Client: How does a nanobody grip a patch where greasy leucines and methionines lie beside charged lysine and arginine? My target is the YcgL domain-containing protein OPDIPICF_02519, from a BD1-7 clade bacterium.

Target sequence: MKKDMNSKLLCSVYRSASREGMYLYVKTSDELSKVPDALISLLGQPELVMKFLVVPEKSVARVTGQAVMDAIEEKGFYLQMPLVEDDDMADIAQKNSKLNKLA

Starting nanobody: QVKLQQSGGGLVQPGGSLRLSCAASESISSSDLLGWYRQAPGNQRELVATILDAGLIYYADSVKGRFTISRDNAKNTVYLQMNNLEPGDTAVYYCNLTPLSSLVPNIEYWGQGTQVTVSS

Predicted complex (target, then binder):
């Protein structure tokens, strides 16, 4: 592996048309060529929304830039899944359920 | 190493139904992309349906409204319910598992293939 003297990667970010909160990060020069066709079909004509420079120490998509760069090097893409905001509501419902059982 | 064991299939008349099953030898992760492909003689293998979870499913135009993909993670199994079958659905069907997690190698797993024949 060549030591990356710049330690940075120009990335393109695509938004899923099928599900809000899903984003696909790829090396800009690759576009979608390294992404499995089934995943592209599932995402429904992903739309390019931005390009930016990923650096290892800067946070991207709730992970490190290094993690994004590693995923792109190994798989050709990084897939960001949507946040499950229902965790807060699930916690509230779960706590209420436990109280009802004890009551 | 995941192994995919397919079952179901066979010979059916037009308008009939079949259910294909594909059982994984290991637990199916919520980040595993599951799908069904088919290949008729002389054609390229084509994607029929793929599922990540109950809210994220794709169907090829040729099967929309007739086929339903589903997954049962408790049984490590993906299904393809095929209704109102047509002769054009005749093919060998393959299930596929493609891990999307960045923590695993870029590899996909294929089932052994199941023949579906629709003839009058």
């Amino acid at each position: 592996m060549k030591k990356d003297m710049n330690s940075k990667l120009l990335c393109s970010v695509y938004r899923s048309a099928s599900r809000e909160g899903m984003y696909l990060y790829v090396k800009t020069s690759d576009e979608l060529s390294k992404v499995p066709d089934a995943l592209i079909s599932l995402l429904g004509q992903p739309e390019l929304v931005m390009k930016f420079l990923v650096v290892p120490e800067k946070s991207v998509a709730r992970v490190t830039g290094q993690a994004v760069m590693d995923a792109i090097e190994e798989k050709g893409f990084y897939l960001q899944m949507p946040l499950v905001e229902d965790d807060d509501m699930a916690d509230i419902a779960q706590k209420n359920s436990k109280l009802n059982k004890l009551a | 190493q995941v192994k995919l064991q397919q079952s179901g299939g066979g010979l059916v008349q037009p308008g009939g139904s079949l259910r294909l099953s594909c059982a994984a030898s290991e637990s199916i992760s919520s980040s595993d992309l599951l799908g069904w492909y088919r290949q008729a003689p002389g054609n390229q293998r084509e994607l029929v349906a793929t599922i990540l979870d109950a809210g994220l499913i794709y169907y090829a135009d040729s099967v929309k409204g007739r086929f339903t993909i589903s997954r049962d993670n408790a049984k490590n199994t993906v299904y393809l319910q095929m209704n109102n079958l047509e002769p054009g659905d005749t093919a060998v069907y393959y299930c596929n598992l493609t891990p999307l997690s960045s923590l695993v190698p870029n590899i996909e797993y294929w089932g052994q293939g199941t023949q579906v024949t629709v003839s009058s």

Consultant: It has to cover the nonpolar surface without stranding polar groups. Every structure and outcome here is computed, not measured. Numbering is sequential along each chain, with no antibody scheme.

Initially, the binder's CDR2 loop covers target R19, M22, S41, L42 and M81. CDR3 meets target L39, A71, K75, F77 and L79, while the binder's L33 in CDR1 and framework L47 rest against target A38.

Client: What does L52F+L56W do in CDR2?

Consultant: It is predicted to bind worse. Both aromatics keep the leucines' contacts, with F52 adding target M22 and W56 adding target P82. The contacts don't explain the decline, though rigid rings may fit less comfortably.

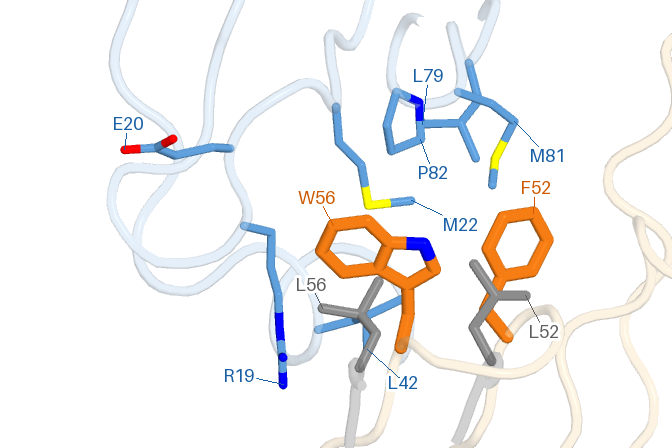
L52F+L56W near target R19, M22, L42, M81 and P82, with old side chains gray, new ones orange and target residues blue. In every panel, a dashed line is a polar contact in that particular model; a bond that most other predictions lack is treated as absent in the text.

Client: And L56W+Y58T, in the same loop?

Consultant: Predicted affinity falls steeply. In the incumbent, the best design so far, L56 lies against target R19, M22 and L42, and Y58 against target S41 and L42. The candidate has no reliable placement, perhaps because threonine cannot cover that helix as a ring does.

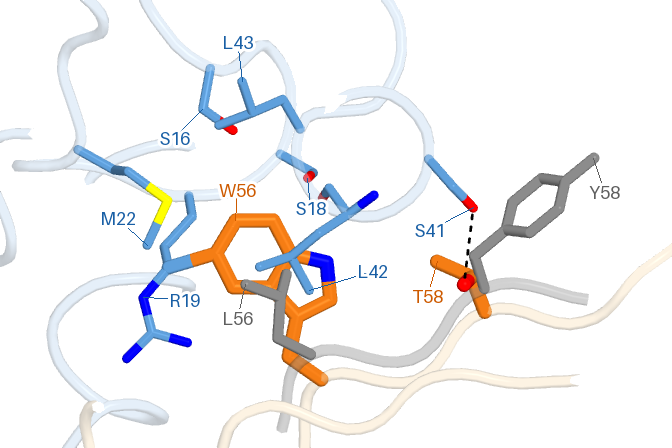
L56W+Y58T with target R19, M22, S41 and L42.

Client: What about T50S+L100R, spanning CDR2 and CDR3?

Consultant: It ranks far lower, and its position on the target is uncertain. Binder T50 normally touches target L42, while L100 nestles among target L39, F77 and L79. Putting a charge in that greasy cluster is probably costly, though losing threonine's methyl may also matter.

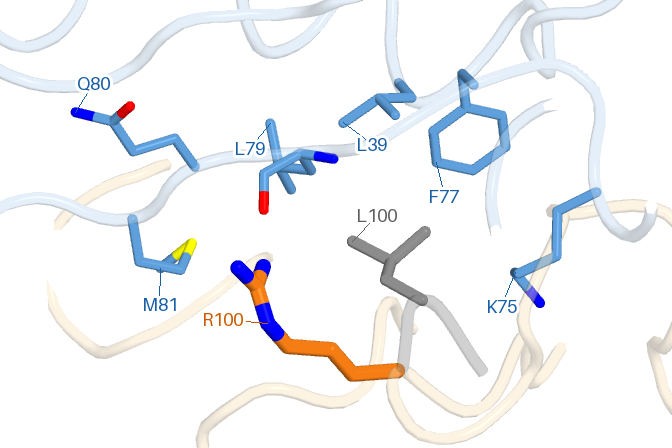
L100R overlaid on the earlier pose, near target L39, F77 and L79.

Client: How does Y58T+S102I fare?

Consultant: It underperforms badly in silico, with no trustworthy bound arrangement. The tyrosine over target S41 and L42 is gone again, and a branched side chain replaces the small CDR3 serine beside target A71. Either could contribute.

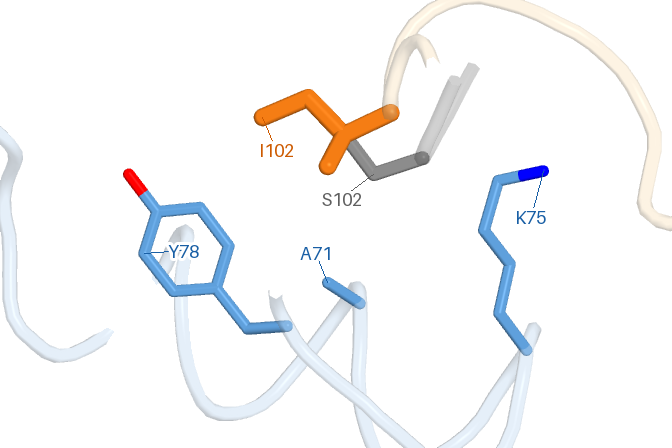
S102I beside target A71, K75 and Y78.

Client: What happens with I51G+I57K in CDR2?

Consultant: The ranking is essentially unchanged, so the starting design remains the incumbent. Binder I51 has no consistent target contact, and I57 only grazes target L42, as do both new residues. There seems to be little packing to lose.

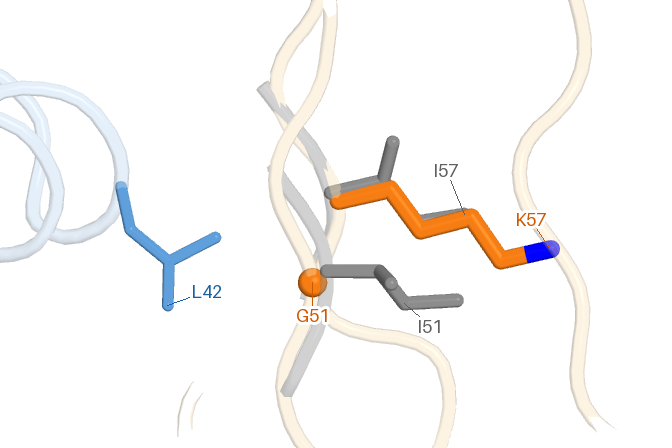
I51G+I57K near target L42.

Client: Suppose the replacements are hydrophobic, as in Y58L+L100M?

Consultant: That pair is expected to hurt greatly, and no dependable pose emerges. The tyrosine on target S41 and L42 and the leucine among target L39, F77 and L79 both change shape, suggesting that greasiness alone is insufficient at one or both positions.

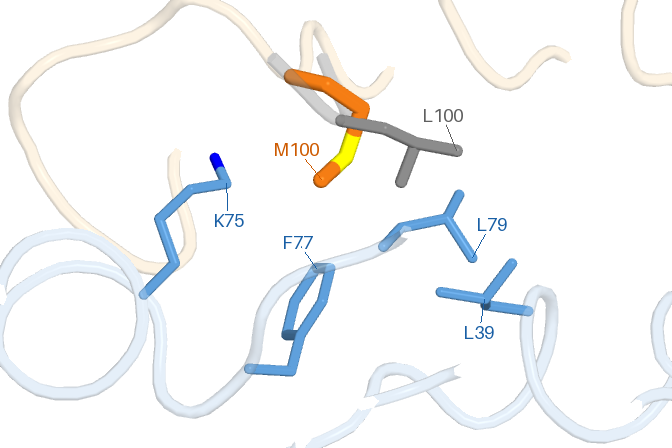
L100M superimposed on the earlier pose, with target L39, F77 and L79.

Client: And Y58K+L100F?

Consultant: This candidate ranks far lower too, and cannot be placed with confidence. Lysine brings charge where tyrosine covers target L42, and phenylalanine may be too bulky for the space beside target F77. Their effects can't be separated.

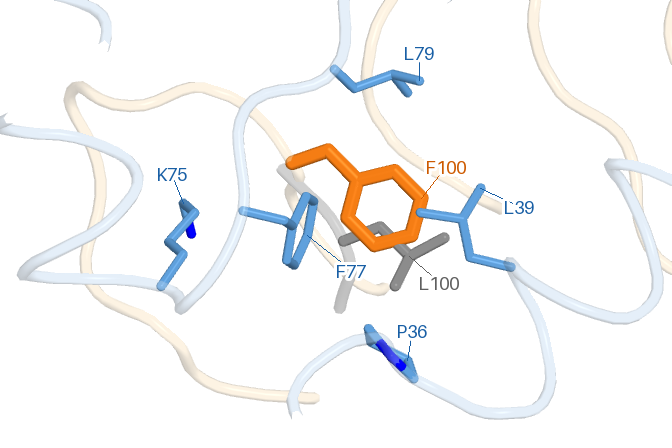
L100F among target P36, L39, F77 and L79.

Client: What does T50Y+N106E give?

Consultant: A large drop in predicted affinity, with the pose unresolved. Tyrosine may crowd target L42 where threonine fits. In CDR3, N106 leans on target K75, so glutamate looks complementary, but any attraction fails to rescue the pair.

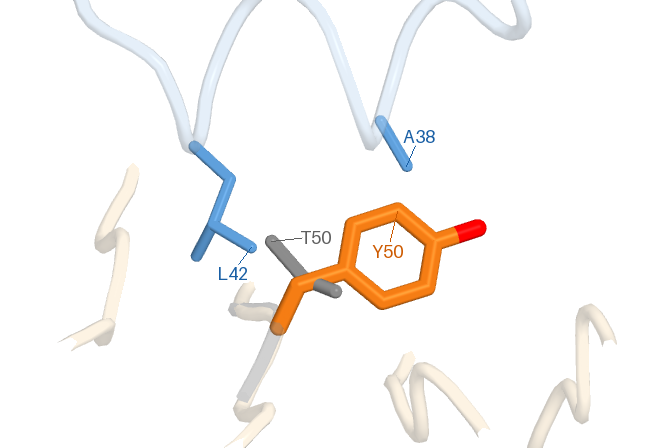
T50Y overlaid on the earlier pose, beside target A38 and L42.

Client: How about T50L+N106Q at those positions?

Consultant: It is predicted to bind much worse. Both side chains grow, at the contacts with target L42 and K75 respectively. Crowding is plausible, but without a credible pose that remains a guess.

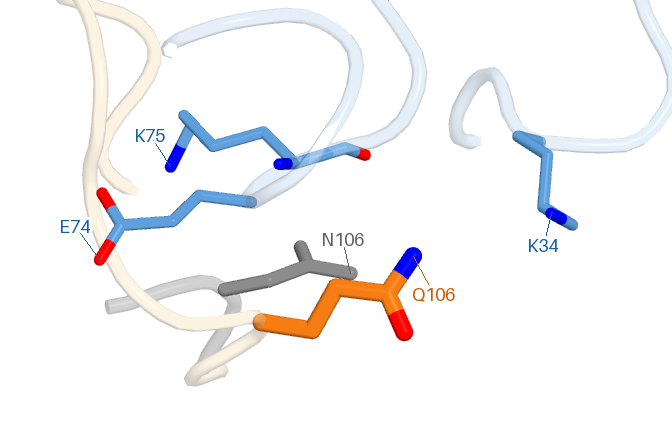
N106Q superimposed on the earlier pose, near target K34, E74 and K75.

Client: What of A54E+V104S, in CDR2 and CDR3?

Consultant: It ranks higher and becomes the incumbent. Binder position 54 has no steady target contact either way. V104 merely brushes target K75, whereas S104 makes a backbone hydrogen bond with it. That bond is a plausible reason, although A54E could act indirectly.

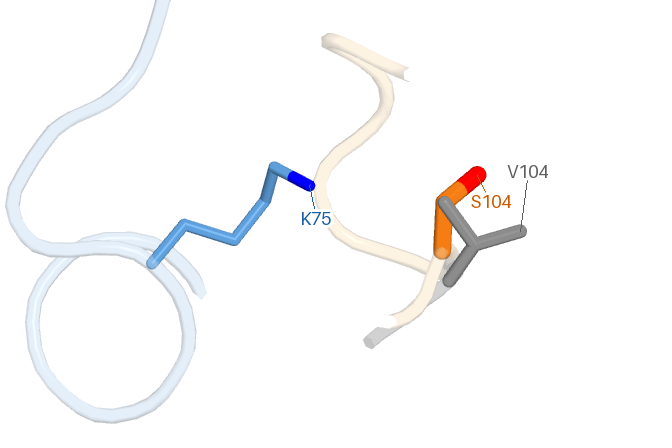
V104S beside target K75.

Client: From there, what does G55R+S102L do?

Consultant: Predicted affinity falls. Binder G55 has no stable contact in this incumbent, and R55 skims target R19, bringing like charges together. L102 trades serine's faint contacts with target A71 and K75 for packing on Y78. Repulsion or loop strain may outweigh that packing.

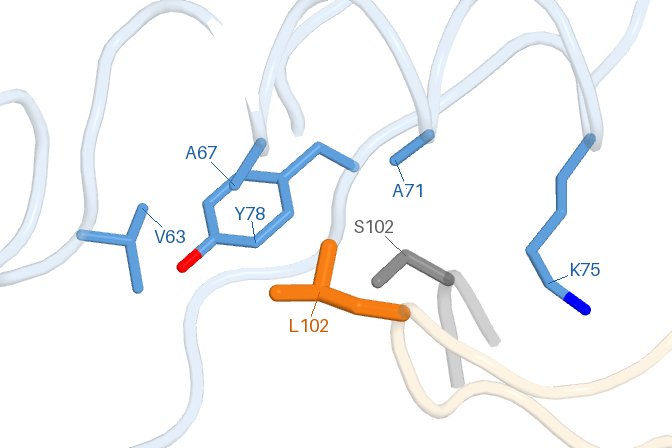
S102L with target A71, K75 and Y78.

Client: And D53T+I57R, both in CDR2?

Consultant: It ranks about level and isn't kept. Binder D53 lacks a steady partner in this incumbent, and T53 just reaches target M81. R57 exchanges a glancing contact with target L42 for a backbone hydrogen bond to R19, while binder N106 stops packing on target K75. The changes may cancel.

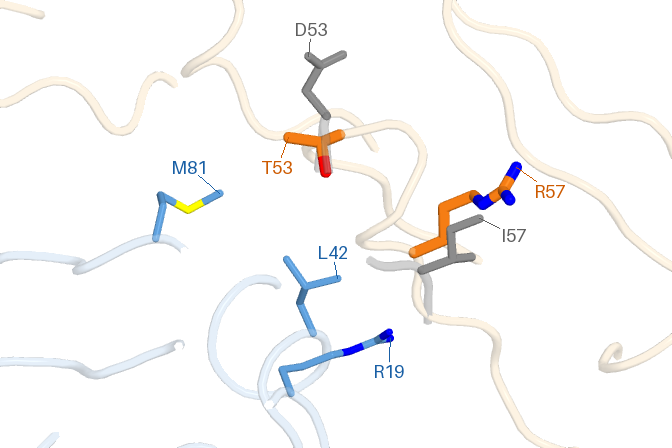
D53T+I57R near target R19, L42 and M81.

Client: What about S30P+P105G, in CDR1 and CDR3?

Consultant: It underperforms in silico. Binder position 30 stays without a steady contact. P105 has a backbone hydrogen bond to target K75, but G105 only grazes E74 and K75. Binder L100 also loses its packing on target L79, and N106 on target K75, so glycine may loosen the whole loop.

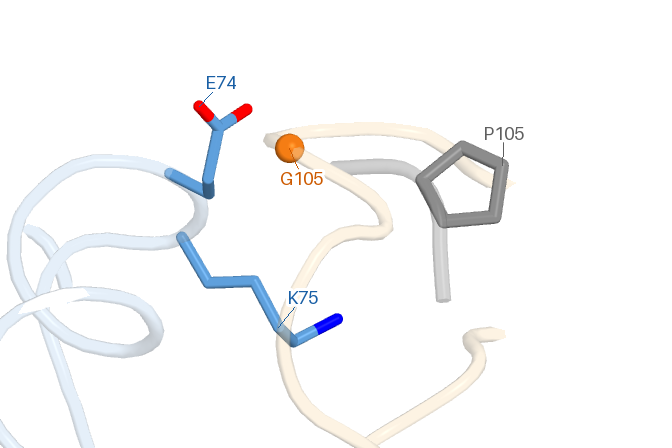
P105G near target E74 and K75, with the old binder laid onto the new pose.

Client: How does S31L+S102L compare?

Consultant: It ranks lower. In CDR1, L31 reaches target M81 where serine has no regular partner, and L102 again leaves light contacts with target A71 and K75 to pack on Y78. Added packing doesn't explain a loss, though S102L is now common to two declines.

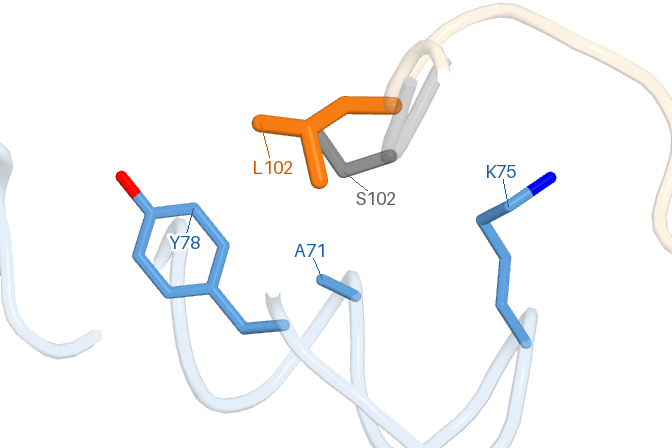
S102L near target A71, K75 and Y78.

Client: What if I57R+P105G are combined?

Consultant: Predicted affinity drops sharply, leaving no convincing pose. Binder I57 hardly touches target L42, whereas P105 bonds through the backbone to target K75. Losing proline's rigidity seems the likelier cause, though it isn't isolated.

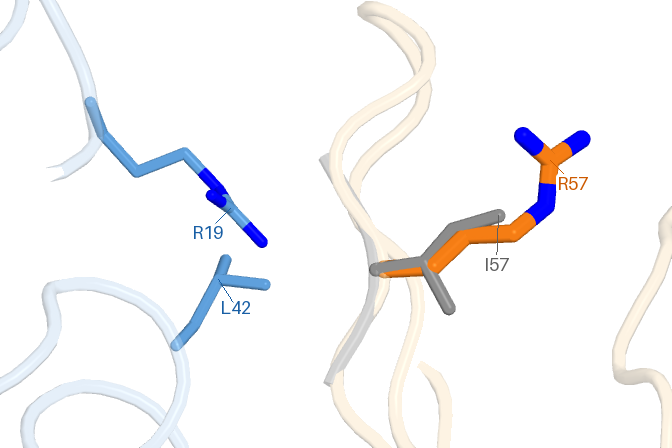
I57R overlaid on the earlier pose, with target R19 and L42.

Client: And I57R+T98I?

Consultant: This one outperforms the incumbent in silico, and both replacements carry forward. R57, like isoleucine, only brushes target L42. In CDR3, I98 turns threonine's marginal contact with target P36 into packing, and binder N106 gains a hydrogen bond to the backbone of target E74. Matching a nonpolar side chain to proline's ring probably helps.

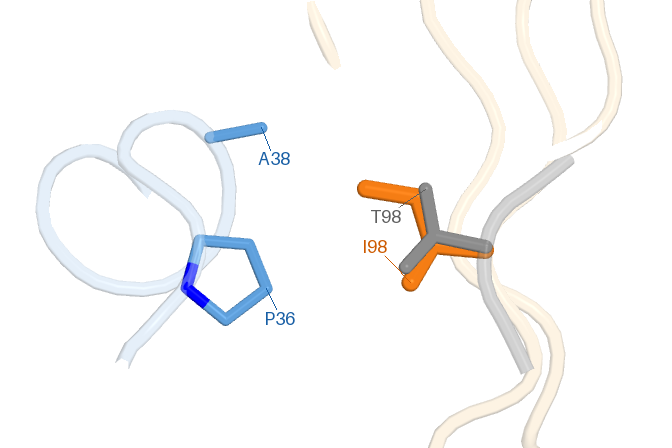
T98I beside target P36 and A38.

Client: What does S31L+N106R do on that background?

Consultant: Predicted affinity rises, and the candidate becomes the incumbent. L31 adds packing on target M81. R106 still leans on target K75, but swaps asparagine's bond to the E74 backbone for bonds to the K34 and K75 backbones. Arginine's reach and hydrogen-bond donors may suit those carbonyls. Binder S101 gains a backbone bond to target K75, and S104's bond there becomes a backbone one. Neither replacement earns sole credit.

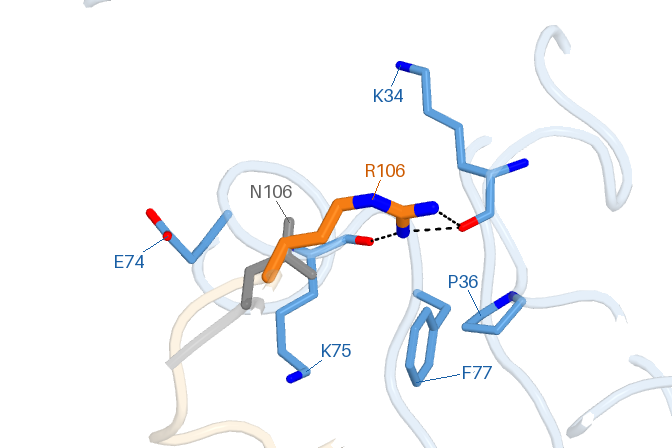
N106R with target K34, E74 and K75.

Client: How about G55Q+P105E?

Consultant: It is expected to hurt, so the incumbent stands. Q55 skims target R19 as glycine does, and E105 retains the backbone bond to target K75. Binder S104 trades its backbone bond to that lysine for another hydrogen bond. These contacts explain little; glycine and proline may be shaping their loops.

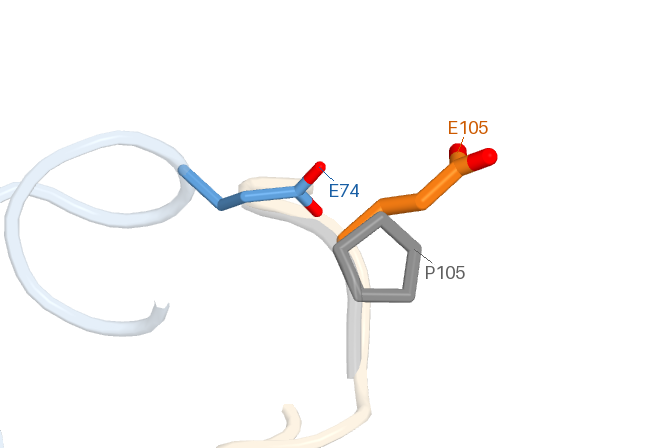
P105E beside target E74.

Client: Which design comes out best overall?

Consultant: The one carrying S31L+A54E+I57R+T98I+V104S+N106R. It is predicted to bind far better than the start, with a confidently modelled interface.

Its sequence: QVKLQQSGGGLVQPGGSLRLSCAASESISSLDLLGWYRQAPGNQRELVATILDEGLRYYADSVKGRFTISRDNAKNTVYLQMNNLEPGDTAVYYCNLIPLSSLSPRIEYWGQGTQVTVSS

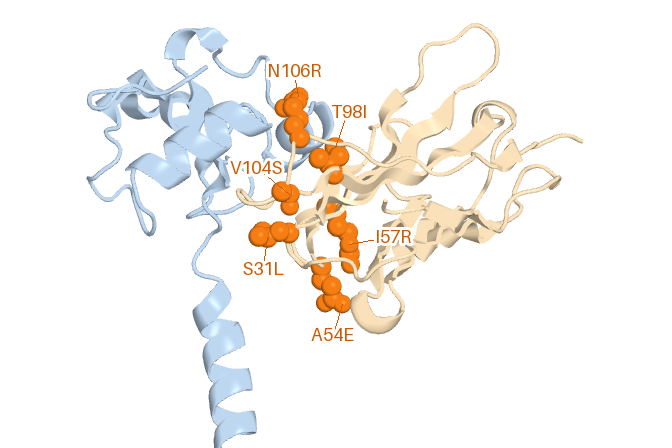
The whole final complex, with the target pale blue, the binder pale orange and side chains that differ from the start as orange spheres.

Client: So what does this target want from a binder?

Consultant: The predictions favor a closely fitted nonpolar core. Binder T50, L52, L56 and Y58 surround target L42, L33 and L47 cover target A38, and L100 sits among target L39, F77 and L79. Binder D53 forms a salt bridge with target R19 in both the starting and final designs.

Around that core, they favor aliphatic side chains at binder 31 and 98, facing target M81 and P36. CDR3 holds target K75 through backbone hydrogen bonds from P99, S101, S104 and P105, while a long donor, binder R106, reaches the target backbone. Binder E54 and R57 have no clear interface role.

They disfavor large aromatics at binder 52 and 56, bulky hydrophobes at 102, and replacing G55 or P105. Above all, every candidate altering T50, Y58 or L100 ranks far lower. Because all the replacements come in pairs, each single-position preference is an inference, but the predictions favor preserving that core and adding contacts at its rim.